# Side-chain swaps in a nanobody against N-acetylglutamate synthase

The starting design is a 117-residue nanobody with no reliably predicted position on its target, N-acetylglutamate synthase from Bacillaceae.

Target sequence: MNYNGRTFVSVQNTDNGEVSSKTFFQYKQEGNIISAAYGGGEIIQGTLIGIVNEDGSLEFRYNHVNNKNEIRGGKCHSKPEILQDGRIRLYENWQWQDDEGTEGHSIIEEVKE

Starting binder: EVQLVESGGGLVQPGRSLTLSCAASGFTSSPDYMGWYRQAPGKQRELVAAIFYGSIHYADSVKGRFTISRDNAKNSIYLQMNSLRPEDTALYYCAALSADEGKAIYWGQGTQVTVSS

Nothing here is measured in a lab: every structure and outcome is a computed prediction. Each mutant is made from the running best and compared with it. All swaps are in the binder, and numbering is sequential along each chain, not by an antibody scheme.

## I105R

I105, in the binder's CDR3 loop, has no assignable contacts at the start. When I105R is applied, predicted binding strengthens, and the mutant becomes the running best. R105 forms a backbone-to-backbone hydrogen bond with target K112 and a salt bridge with target E113. The charge pair probably helps fix the loop in place.

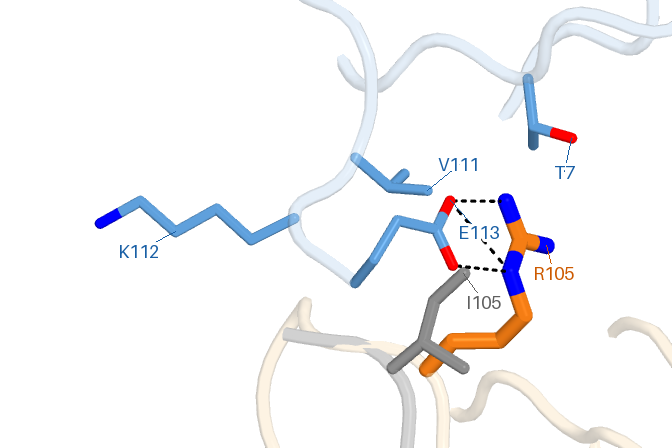
I105R, with the old side chain in gray, the new one in orange, and target T7, V111, K112 and E113 in blue. In every panel, a dashed line is a polar contact in that particular model; the text counts only contacts that most of the models share.

## A104I

A104, next door in CDR3, rests against target K112. For A104I the computed call is better, and the swap is kept. I104 touches the same lysine, perhaps covering more of its hydrocarbon stem. Elsewhere, binder Y33 gains contact with target F24, binder L47 with target Q26, and binder G54 pairs backbones with target I44.

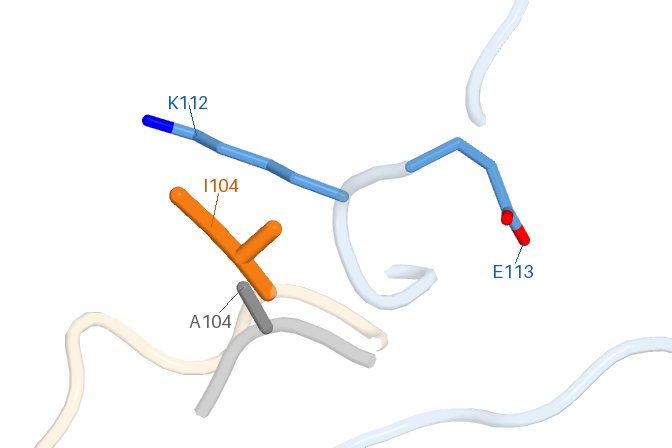
A104I beside target K112 and E113.

## S55V and R105Y

S55 in CDR2 hydrogen-bonds to the backbone of target Y38, while R105 engages target T7, K112 and E113. With both swaps, the binder is expected to bind far less strongly, so neither is kept. V55 touches target A37 but loses the hydrogen bond, and Y105 keeps its neighbors but loses the salt bridge. Either loss could be responsible.

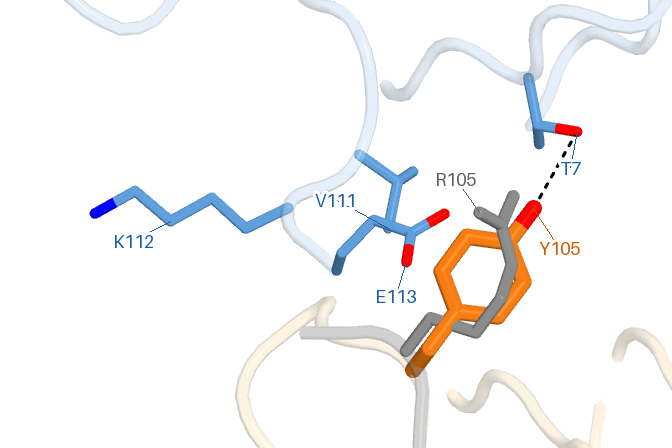
R105Y beside target T7, V111, K112 and E113.

## S55Q

This swap puts a longer polar side chain in place of the serine bonded to target Y38. Here S55Q lowers predicted binding and is dropped. Q55 keeps that bond and touches target Q45, but binder G54 loses its bonds to target I44 and Q45. The extra bulk may displace the neighboring backbone.

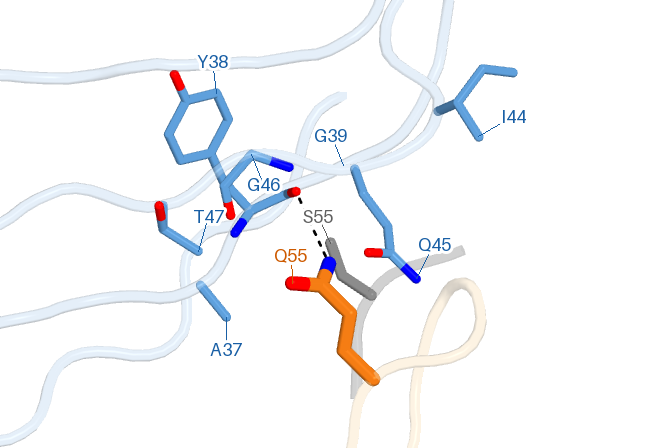
S55Q among target A37, Y38, I44 and Q45.

## R105D

R105D reverses the charge of the residue paired with target E113. Against the running best, the modelled outcome is a large loss, and the binder can no longer be placed with confidence. Aspartate probably turns attraction to the glutamate into repulsion.

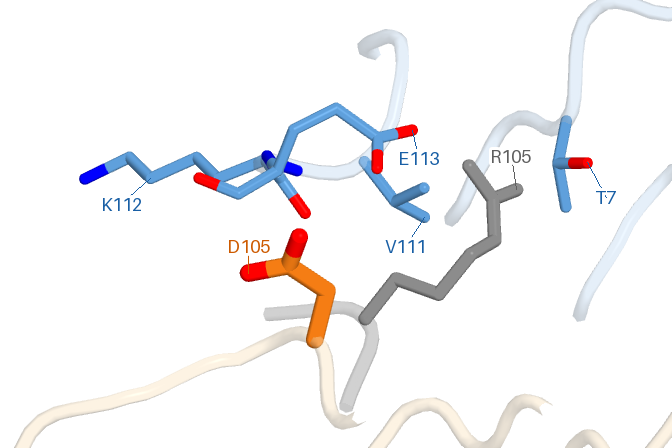
R105D, laid onto the earlier design's pose, near target T7, K112 and E113.

## Y33S and S55H

Y33 in CDR1 lies against target T7 and F24 and hydrogen-bonds to target Q26; binder S55 bonds to target Y38. When both swaps are applied, computed binding weakens sharply, and the running best stands. S33 makes no steady contact, while H55 turns to target A37 and Q45. Losing the aromatic ring is a plausible cost, but the two effects cannot be separated.

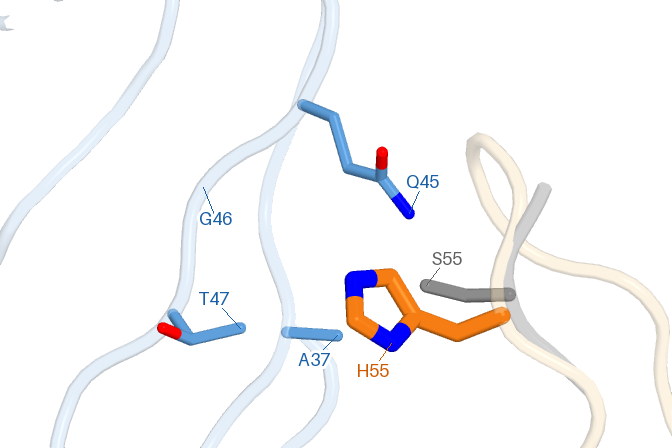
S55H near target A37 and Q45, with the old binder laid onto the new pose.

## I104S

I104S places a small polar residue where isoleucine meets target K112. The predicted call is worse, so isoleucine stays. S104 still touches the lysine, and the contacts alone do not explain the drop; reduced nonpolar surface is one possibility.

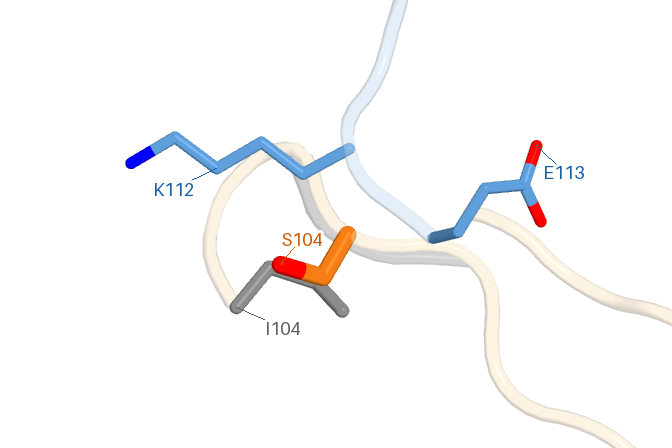
I104S beside target K112 and E113.

## H57N

H57 in CDR2 sits against target Q26 and K28. With H57N, the binder is expected to bind far less strongly, and histidine is retained. N57 reaches only target Q26, suggesting that the ring spans the two strand residues better than a small amide does.

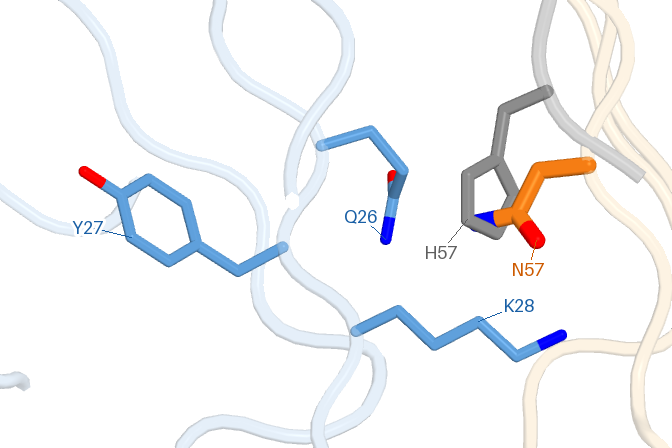
H57N beside target Q26, Y27 and K28.

## Y53L and H57N

In CDR2, Y53 covers target G39 and G40, and binder H57 touches target Q26 and K28. Here the two swaps greatly lower predicted binding and are discarded. The binder shifts: L53 only grazes the target, N57 touches just target K28, and CDR1 loses contacts with target F24 and Q26. H57N is already costly alone, so the leucine's share is unclear.

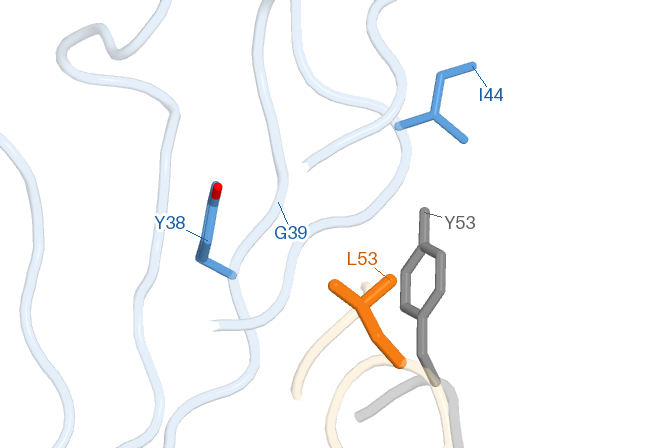
Y53L near target Y38, G39 and I44, with the old binder laid onto the new pose.

## F52Y

F52Y adds a hydroxyl to a CDR2 ring nestled among target F24, Q26, A37, Y38 and G39. The computed outcome is a large loss relative to the running best, with no dependable placement of the binder. The site may have neither room nor a hydrogen-bond partner for the hydroxyl.

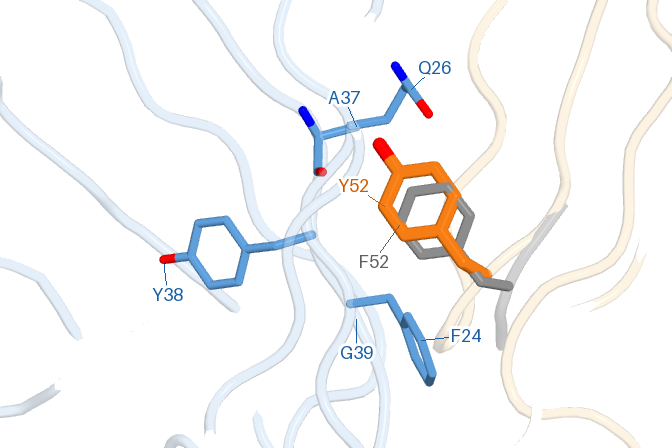
F52Y, laid onto the earlier design's pose, among target F24, Q26, A37, Y38 and G39.

## S55D

S55D introduces a negative charge where serine bonds to the backbone of target Y38. When it is applied, modelled binding weakens greatly, so serine stays. D55 gains a salt bridge with target K28 and touches target A37, but the original bond is lost, as is the pairing of binder G54 with target I44. The new charge pair apparently cannot make up for a less well seated CDR2.

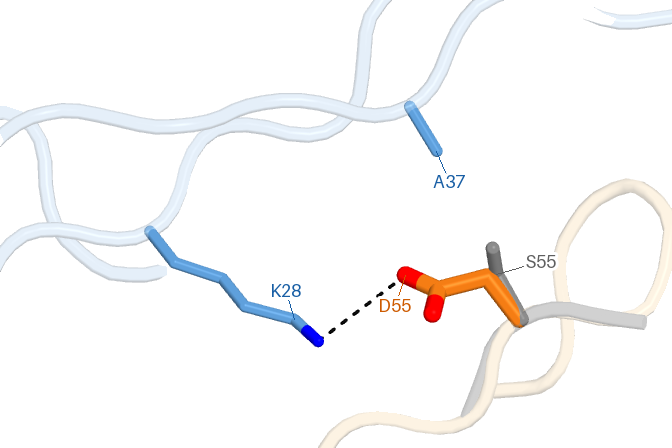
S55D near target K28 and A37, with the old binder laid onto the new pose.

## R105N

R105N replaces the arginine bridging to target E113 with a short, neutral amide. The computed call is far worse, and no clear binding position emerges. Polarity alone seems a poor substitute for arginine's charge and reach.

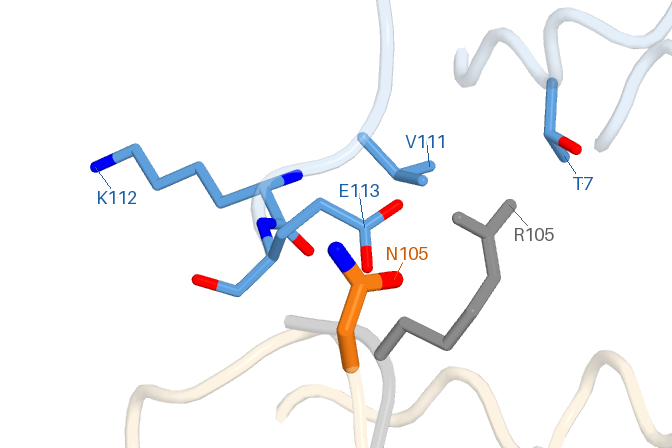
R105N, laid onto the earlier design's pose, near target T7, K112 and E113.

## K103A

K103 in CDR3 touches target V9 and S21 and pairs backbones with target K112. With K103A, the binder is predicted to bind more strongly, making this the running best. A103 keeps the backbone bond and sits against target V9 and F24. A methyl group probably suits that nonpolar patch better than a long, charged chain.

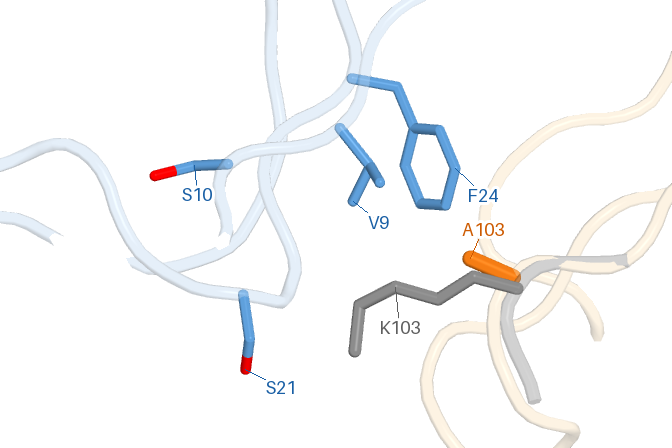
K103A among target V9, S10, S21 and F24.

## G54Y and I104D

The backbone of G54 in CDR2 bonds to target I44 and Q45, while binder I104 leans on target K112. Here the swaps sharply lower computed binding, and neither is carried forward. Y54 touches target Q45 without either bond, and D104 scarcely reaches the lysine despite its opposite charge. Crowding in CDR2 and lost packing in CDR3 could both contribute.

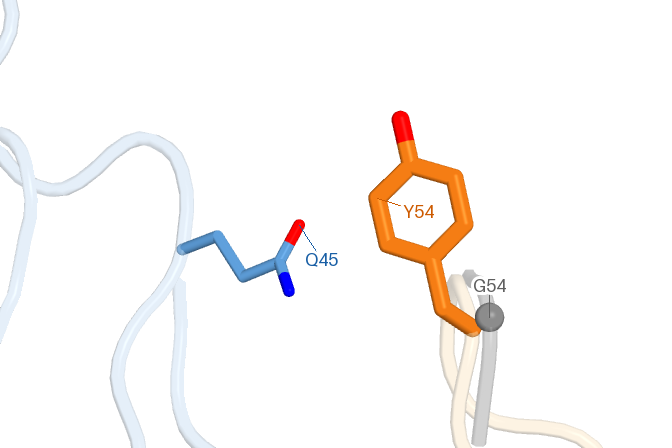
G54Y near target Q45, with the old binder laid onto the new pose.

## Y53H and Y58V

Y53 lies over target G39 and G40, and binder Y58, also in CDR2, bonds through its backbone to target K28. The predicted outcome is a gain, and both swaps join the running best. H53 contacts target G40 and I44, binder V58 keeps the backbone bond, and binder S55 adds a bond to the backbone of target G46. Smaller side chains may let the loop settle closer, though neither swap can be credited alone.

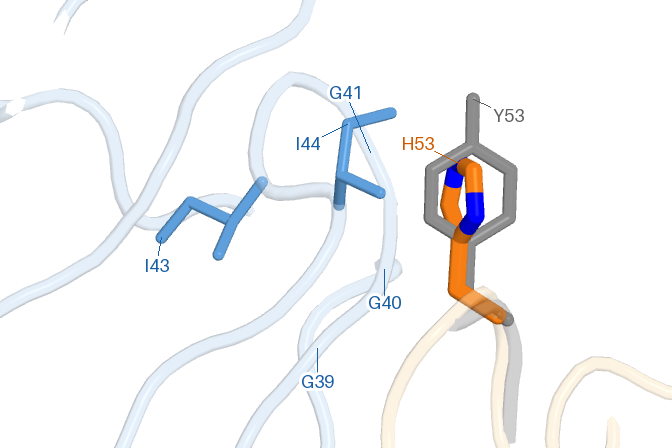
Y53H beside target G39, G40 and I44.

## I104V

I104V removes one carbon from the side chain resting on target K112. When it is applied, predicted binding weakens greatly, so isoleucine remains. V104 still touches the lysine, but binder F52, H53 and G54 lose contacts with target G39, I44 and Q45, respectively. The local contacts do not explain so large an effect.

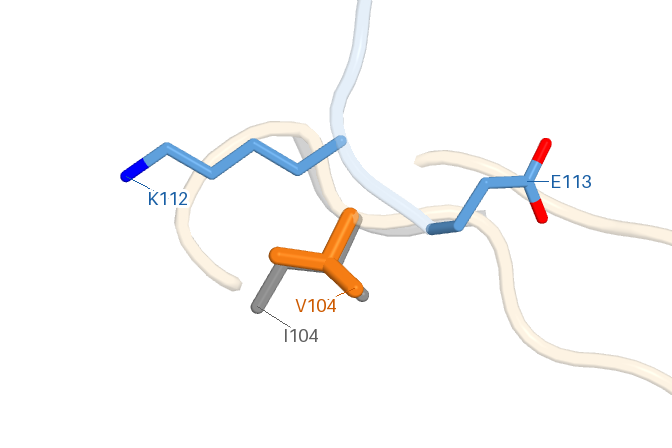
I104V beside target K112 and E113.

## R105Y

R105, which pairs backbones with target K112 and bridges to target E113, now changes to tyrosine on its own. The modelled call is far worse, and the binder's position becomes uncertain. A large neutral side chain apparently cannot replace the positive charge.

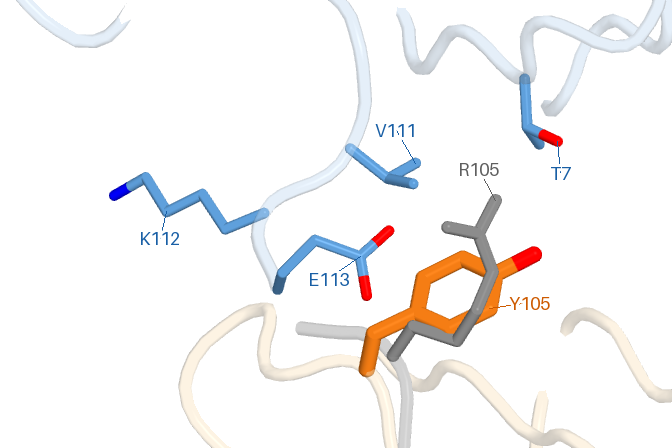
R105Y, laid onto the earlier design's pose, near target T7, K112 and E113.

## D32E

D32 in CDR1 forms a salt bridge with target K22 and touches target F24. With D32E, the binder is expected to bind far less strongly, and aspartate stays. E32 still meets the phenylalanine, but both it and binder D100 lose their bridges to target K22. The added length probably upsets the geometry of this charge cluster.

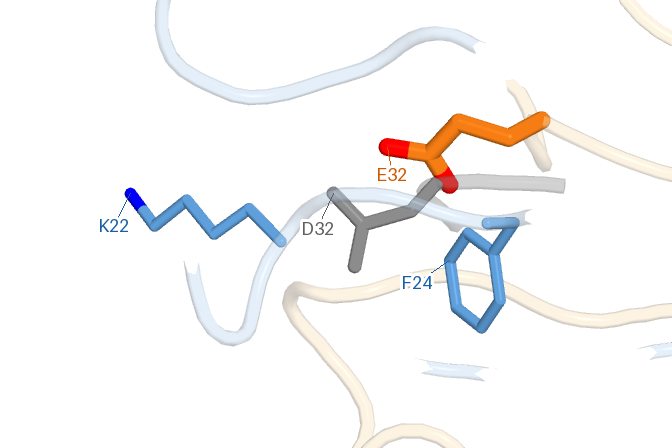
D32E beside target K22 and F24.

## R105I

R105I returns the residue contacting target K112 and E113 to its starting identity. Here the swap greatly lowers predicted binding and leaves no trustworthy pose, so arginine stays. The other retained swaps seem unable to compensate for the missing salt bridge.

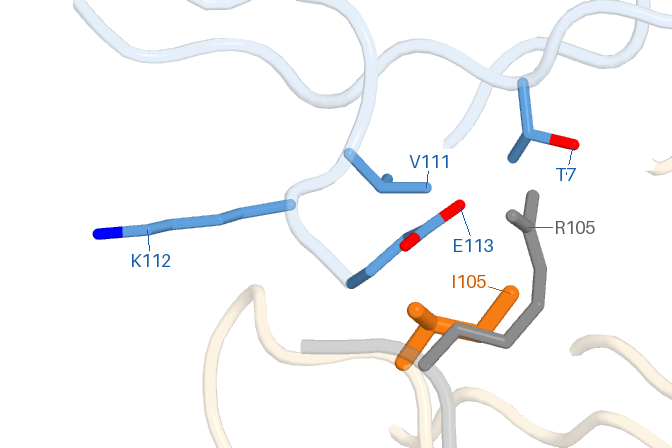
R105I beside target T7, V111, K112 and E113.

## The design with Y53H, Y58V, K103A, A104I and I105R

The best design overall carries these five swaps. Its predicted binding is far better than that of the start, and its interface is modelled with confidence.

Final binder: EVQLVESGGGLVQPGRSLTLSCAASGFTSSPDYMGWYRQAPGKQRELVAAIFHGSIHVADSVKGRFTISRDNAKNSIYLQMNSLRPEDTALYYCAALSADEGAIRYWGQGTQVTVSS

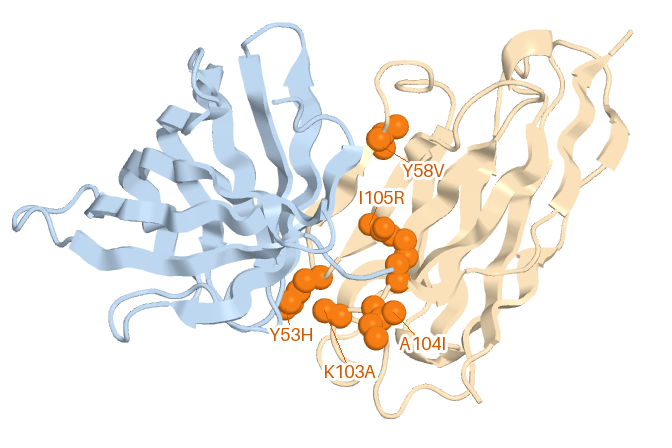
The final complex, with the target in pale blue, the binder in pale orange, and side chains that differ from the start as orange spheres.

In CDR3, the predictions favor arginine at 105 facing target E113, isoleucine at 104 against target K112, and alanine over lysine at 103 beside target V9 and F24. The backbones of binder residues 103 and 105 both bond to target K112.

In CDR2, they favor phenylalanine at 52, histidine at 57 across target Q26 and K28, and small residues, glycine at 54 and serine at 55, that bond to the target's backbone. Histidine at 53 and valine at 58 are supported only as a pair. In CDR1, they favor a short acid at 32 for target K22 and, less certainly, tyrosine at 33 against target T7, F24 and Q26.

The predictions argue against removing the positive charge at 105, shrinking 104 or enlarging 55. They also warn against assuming that similar residues are interchangeable, since F52Y, I104V and D32E each bring a large computed loss.